Editing a minibinder against a Streptomyces acetyltransferase

The target is a GNAT family N-acetyltransferase from Streptomyces.

Target sequence: MDLPQPLTLRPFRPAADAPTLRSWLSGPTDLMTWAGPNFRWPLDDAQLTAYAAEPGRRTWTGVSPDGTPLGHVSLADGRLGRVLIAPGARGRGLGERLVSLAVRVGFDELDLPEIVLGVWTHNTAALRIYEKLGFRTTATLEAVETVDGTPWSVHRMRLTASDRRQ

Starting binder sequence: MLSEEEARRIIEEHRGEIRTIDDLARLAEKFGGASMVRAALEYLLDRPLSPEQRAAVRKAILRVEAFGAGDDFARSIFRELREIFPREPR

This is the structural model for those sequences.
């Protein structure tokens, strides 16, 4: 088994990174999966610039050792979200690595008492990542959006600094 | 970046200026962030509401809990609520 390539975080730079991030999303359903109703399709640079400039929001590009963008993640007022892996890089444990790095920033650099998130109940891959990292479901919010006639529900999940420990 | 406590305090400090959904939307936009949007919506829950209005405000709080609230989403929320609250001249 090959060792995973180390993924690191750097600040998301809308002017430089937005075209790449937009290329990872193929339509409005992908956008809803990634960010819920917080963006409009088509996604554009103005929306991403405004998003990155929101007070209290930290945004990162996950990069390979050679600087290739492979993912995106955000932490805003203790909420983790906007987790996305480049389509060609999925299935390699990079999502878990990306989230783990952001969680570490939240607890170790920002001294957050807890981190919360929402995940679509049908996004089982993301749910497994969060559960593996110690997040626990605290509520299920039923039918918060309707997408192509189908109600979508969200698990709210939480990880406290004390439960993180190691 | 405003804590939930700070956001509630701001709403309370401006309580005398809040007459319409537009007033709440302006406060939420002026100070920004999901905490302000939630505080504005919670302020509405404390008011006398019809069953339809109460359900709509509770749904909006649910959506903010699920996704957080950027500026565009916040504007959409208040626009939808305006449809079910009477405008002043009616």
């Amino acid at each position: 088994m090959d060792l995973p390539q180390p993924l690191t975080l750097r600040p998301f730079r809308p002017a430089a990174d937005a075209p790449t991030l937009r290329s990872w999303l193929s339509g409005p359903t992908d956008l809803m999966t990634w960010a819920g109703p917080n963006f409009r399709w088509p996604l554009d640079d103005a929306q991403l610039t405004a998003y990155a400039a929101e007070p209290g929001r930290r945004t990162w590009t996950g990069v390979s050792p050679d600087g290739t963008p492979l993912g995106h993640v955000s932490l805003a007022d203790g909420r983790l979200g906007r987790v996305l892996i480049a389509p060609g890089a999925r299935g390699r444990g990079l999502g878990e690595r990306l989230v783990s790095l952001a969680v570490r920033v939240g607890f170790d650099e920002l001294d957050l008492p807890e981190i919360v998130l929402g995940v679509w109940t049908h996004n089982t891959a993301a749910l497994r990542i969060y559960e593996k990292l110690g997040f626990r479901t605290t509520a299920t919010l039923e039918a918060v959006e309707t997408v192509d006639g189908t109600p979508w529900s969200v698990h709210r999940m939480r990880l406290t600094a004390s439960d993180r420990r190691q | 970046m405003l804590s939930e406590e700070e956001a509630r305090r701001i709403i309370e400090e401006h309580r005398g200026e809040i007459r319409t959904i537009d007033d709440l939307a302006r406060l939420a936009e002026k100070f920004g962030g999901a905490s302000m949007v939630r505080a504005a919506l919670e302020y509405l829950l404390d008011r006398p509401l019809s069953p339809e209005q109460r359900a709509a405000v509770r749904k909006a709080i649910l959506r903010v809990e699920a996704f957080g609230a950027g500026d565009d989403f916040a504007r959409s929320i208040f626009r939808e609520l305006r449809e079910i609250f009477p405008r002043e001249p009616r």

All structures and binding effects described here are computed predictions, and none come from measurements.

Round 1 makes Arg63Asn and Glu65Ser on the binder: predicted binding is down against the parent, here the starting design. In the parent, both residues sit in helix 4 and form salt bridges, Arg63 with target Glu145 and Glu65 with target Arg156. The variant cannot be placed reliably on the target. Short, neutral side chains cannot keep those charge pairs, a plausible cause, though this round does not separate the edits.

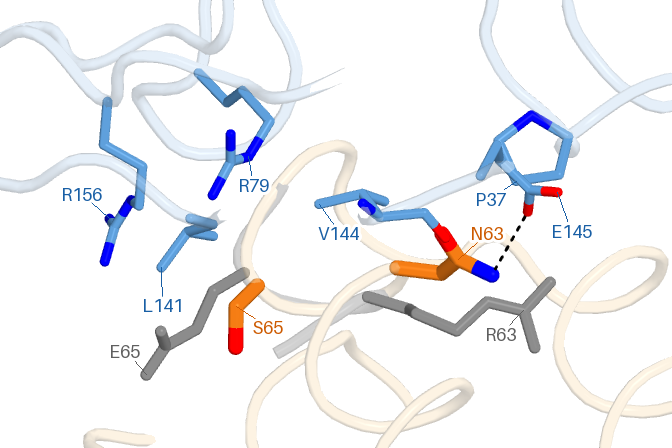
Arg63Asn and Glu65Ser near target Glu145, Arg156 and Arg79, with old side chains gray, new ones orange and target residues blue. The close-ups each come from a single predicted structure, whose polar contacts are dashed; the description keeps to bonds found in a majority of the models.

In round 2, Leu62Lys appears inconsequential for predicted binding. Leu62, in helix 4, rests against target Leu141 and Val144. Lysine keeps that contact, presumably through its hydrocarbon stem, and adds a hydrogen bond to the backbone of target Glu142. The extra bond brings no clear gain, and the parent stays.

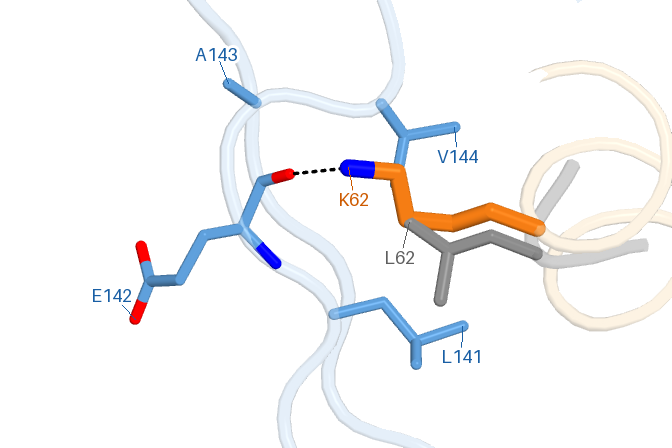
Leu62Lys beside target Leu141, Glu142, Ala143 and Val144.

Round 3 assesses Leu62Phe with Phe73Trp; the binder is predicted to underperform the parent. Phe73, in helix 5, normally lies against target loop residues Pro37 and Asn38. Both edits add rigid bulk, and no dependable binding arrangement emerges. Crowding at either site could be responsible.

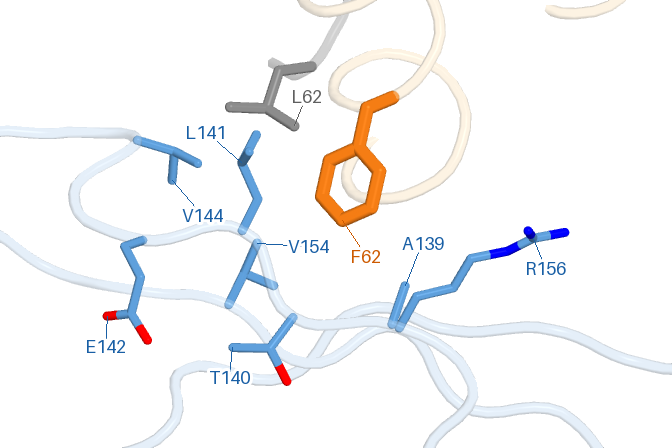
Leu62Phe near target Leu141, Glu142 and Val144.

Once Arg63Lys and Phe73Lys are made in round 4, the modelled interaction with the target is undermined. The binder's placement is again uncertain. Lysine keeps the charge at 63 but has less reach toward target Glu145, while at 73 it replaces the flat ring against target Pro37 with a flexible, charged chain. Either could matter.

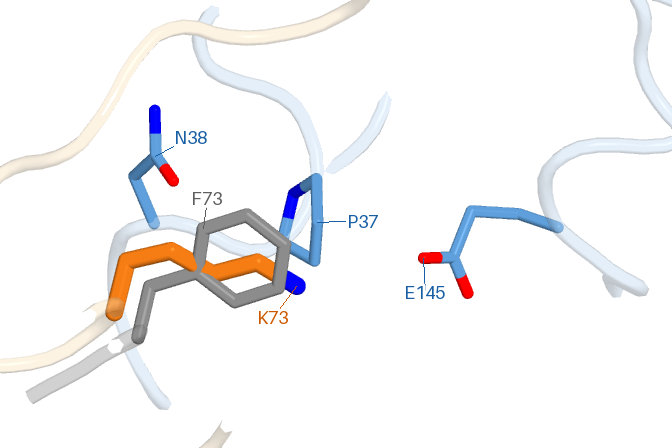
Phe73Lys near target Pro37, Asn38 and Glu145.

Round 5 makes Leu62Met and Asp71Pro: predicted binding is up against the parent. Met62 covers target Leu141 and Val144 as leucine did, and Pro71, early in helix 5, only grazes target Glu54, as aspartate did. The contacts leave the gain unexplained. Methionine may fit more easily, or proline may steady the helix start while removing a negative charge near Glu54. Both edits enter the parent.

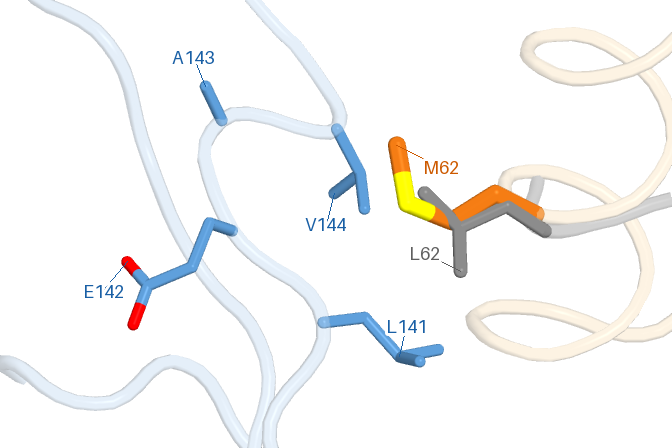
Leu62Met beside target Leu141, Glu142, Ala143 and Val144.

In round 6, Lys59Ala with Phe67Tyr appears detrimental to predicted binding. Both positions are in helix 4. Lys59 touches target Val144 and hydrogen bonds to the backbone of target Ala143; alanine has no lasting contact. Phe67 nestles among target Gly36, Pro37, Trp120, Val144, Glu145 and Val154. Tyrosine gains a hydrogen bond to Glu145 but leaves both valines, perhaps a poor trade in a largely nonpolar pocket. Binder Arg38 also comes near the like-charged target Arg156, so several causes are possible.

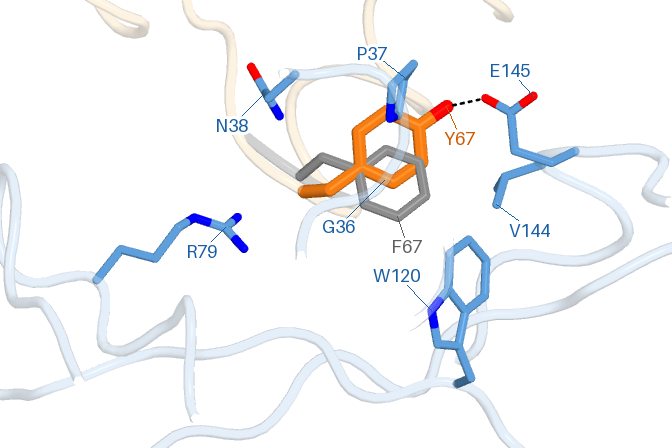
Phe67Tyr among target Pro37, Trp120, Val144 and Glu145.

Round 7 assesses Ala66Tyr with Phe67Tyr; the binder is expected to underperform the parent. Ala66, in helix 4, touches target Val154 and hydrogen bonds through its backbone to target Arg79. Tyr66 keeps these and spreads onto target Gly118, Leu141 and Arg156. Tyr67 again bonds to target Glu145, but now loses Trp120 as well as the valines. The new bulk may displace it from the pocket, although neither edit is tested alone.

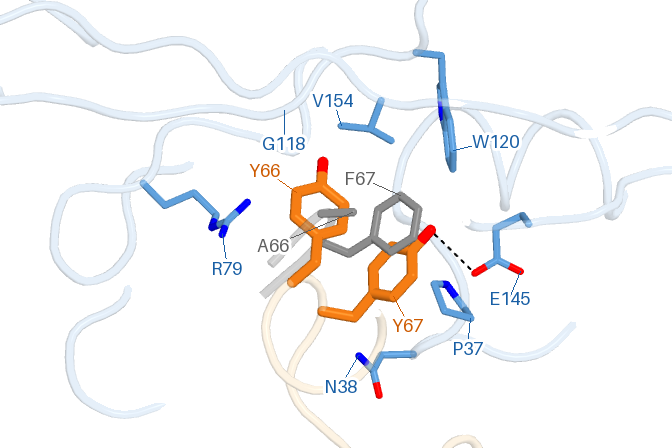
Ala66Tyr and Phe67Tyr near target Arg79, Gly118, Trp120, Glu145 and Val154.

Once Phe67Leu and Asp72Tyr are made in round 8, the modelled interaction is strengthened. Leu67 retains target Pro37, Trp120, Val144 and Glu145, and neighboring Ala66 now reaches target Leu141. In helix 5, Asp72 gives up a salt bridge with target Arg40, while Tyr72 lies along target Asn38, Phe39 and Arg40. Covering this loop may be worth more than a charge pair, and leucine may let helix 4 settle closer. The pair shares the credit and is carried forward.

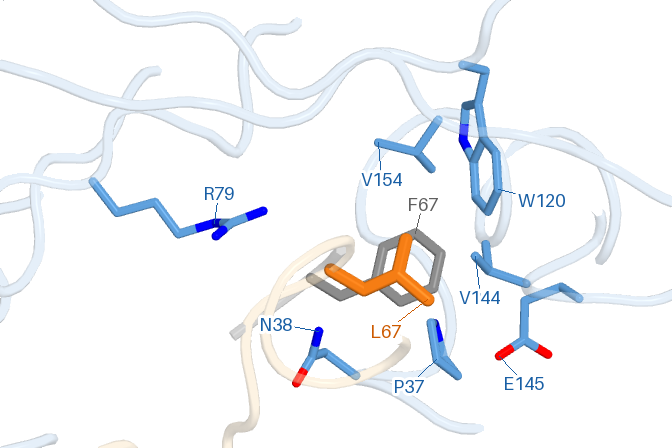
Phe67Leu among target Pro37, Trp120, Val144 and Glu145.

Round 9 makes Pro71Ser: predicted binding is flat against the parent. Pro71 now leans on target Glu54, and serine exchanges that contact for a hydrogen bond from its backbone. Proline's rigidity therefore seems dispensable here, but the parent keeps it.

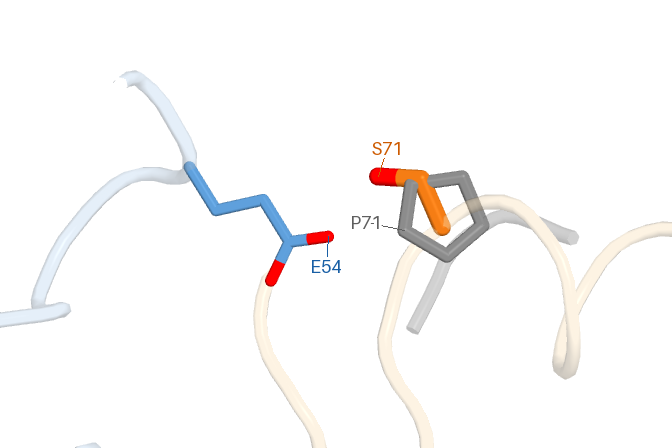
Pro71Ser beside target Glu54.

In round 10, Leu67Ala with Phe73Arg appears strongly detrimental to predicted binding. The complex has no trustworthy geometry. Alanine is probably too small to fill the space by target Trp120 and Val144, and arginine puts a charge where a ring met target Pro37. Two nonpolar anchors change together, so their shares of the loss are unknown.

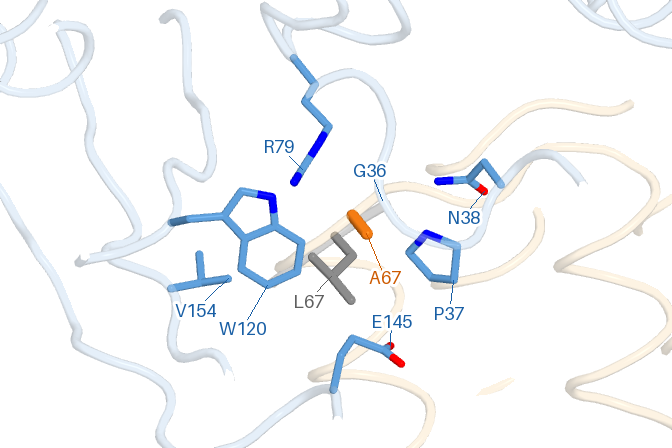
Leu67Ala near target Pro37, Trp120 and Val154.

Round 11 assesses Glu65Ser with Leu67Phe; the binder is predicted to perform like the parent, which stays. Ser65 loses the salt bridge to target Arg156 and the backbone bond to target Arg79, barely brushing either. Phe67 shifts toward target Gly36, Gly118 and Val154 while keeping Trp120. Unless the edits offset each other, the Glu65 bridge is optional and phenylalanine serves about as well as leucine. That points tentatively to Arg63Asn in round 1 and Asp72Tyr in round 8 as the more influential edits.

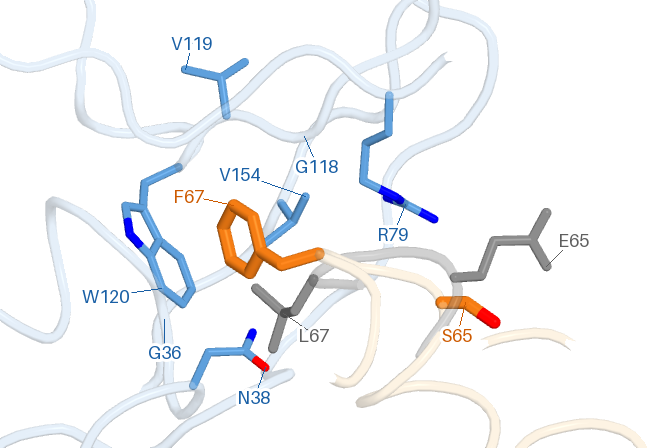
Glu65Ser and Leu67Phe near target Arg79, Gly118, Trp120 and Val154.

Once Tyr72Phe and Phe73Tyr are made in round 12, the modelled interaction is preserved as in the parent. Phe72 keeps target Asn38 and Phe39 but loses Arg40. Tyr73 keeps target Pro37 and Asn38 and adds a hydrogen bond to Glu145, which binder Leu67 stops touching. The rings seem to matter more than which carries the hydroxyl. Neither edit is kept.

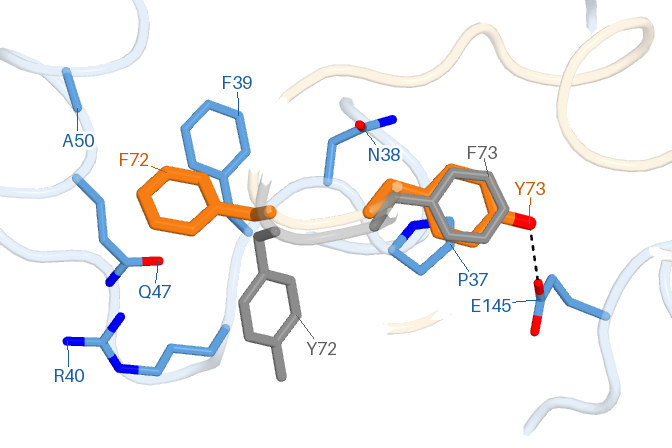
Tyr72Phe and Phe73Tyr near target Pro37, Asn38, Phe39, Arg40 and Glu145.

Round 13 makes Ala66Pro and Phe73Leu: predicted binding is sharply down against the parent. No reliable complex is found. Proline could distort helix 4 where Ala66 bonds to target Arg79 and fits against Leu141, Val144 and Val154. Leucine also removes the ring facing target Pro37, so the loss cannot be pinned on proline alone.

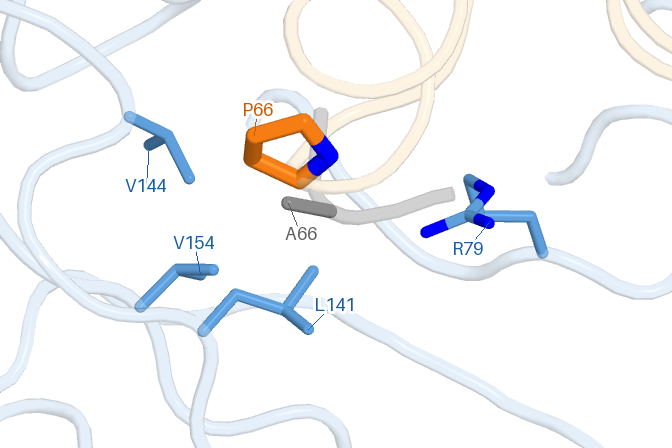
Ala66Pro near target Arg79, Leu141, Val144 and Val154.

In round 14, Ala34Ser appears beneficial to predicted binding. Neither residue at this helix 3 position makes sustained contact with the target, and the only change elsewhere is that binder Met1 leaves target Gly56. The contacts do not explain the gain, which may arise within the binder's own fold. Ser34 joins the parent.

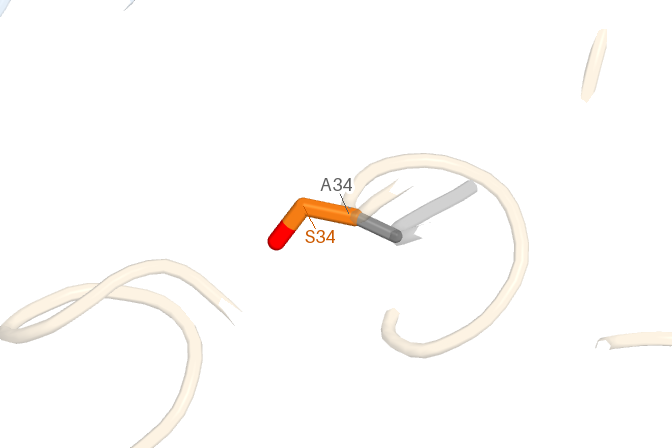
Ala34Ser, with no target residue close enough to be drawn.

Round 15 assesses Arg63Tyr with Gly68Asn; the binder is predicted to fall far short of the parent. Its position on the target becomes unresolved. Tyrosine cannot reproduce the salt bridge from Arg63 to target Glu145. Gly68, in the loop after helix 4, bonds through its backbone to target Asn38, and an added side chain may disturb that turn. Both explanations remain open.

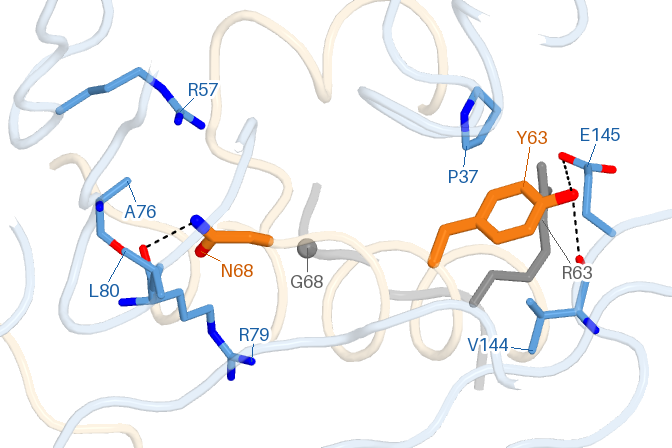
Arg63Tyr and Gly68Asn near target Pro37, Arg79, Val144 and Glu145.

The best design overall is the round 14 parent, carrying Ala34Ser, Leu62Met, Phe67Leu, Asp71Pro and Asp72Tyr. It is predicted to bind far better than the start, with a confidently modelled interface.

Final binder sequence: MLSEEEARRIIEEHRGEIRTIDDLARLAEKFGGSSMVRAALEYLLDRPLSPEQRAAVRKAIMRVEALGAGPYFARSIFRELREIFPREPR

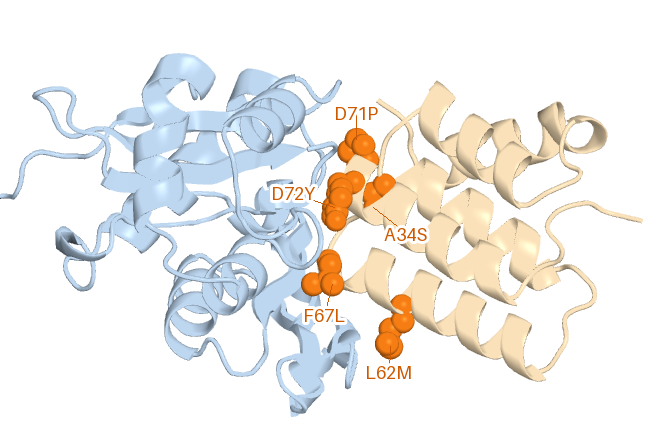
The final complex, with the target pale blue, the binder pale orange and side chains that differ from the start as orange spheres.

The predictions favor a binder whose helix 4 covers the target's nonpolar patch of Leu141, Val144, Val154 and Trp120. That means a nonaromatic chain such as methionine at binder position 62, a small alanine at 66, and leucine or phenylalanine at 67. They favor keeping Arg63 opposite target Glu145, while the bridge from Glu65 to target Arg156 looks more negotiable. Along the target's Pro37 to Arg40 loop, they favor phenylalanine or tyrosine at binder positions 72 and 73, preceded by Gly68 and Gly70, whose backbones bond to target Asn38. Proline or serine suits 71, and serine is preferred at 34, away from the interface.

The changes to avoid are less certain, because each was tested with a second edit: replacing Arg63, Gly68 or Lys59, phenylalanine at 62, tyrosine or proline at 66, tyrosine or alanine at 67, and tryptophan or a nonaromatic residue at 73. Across these predictions, well-fitted nonpolar contact seems to count for more than added hydrogen bonds.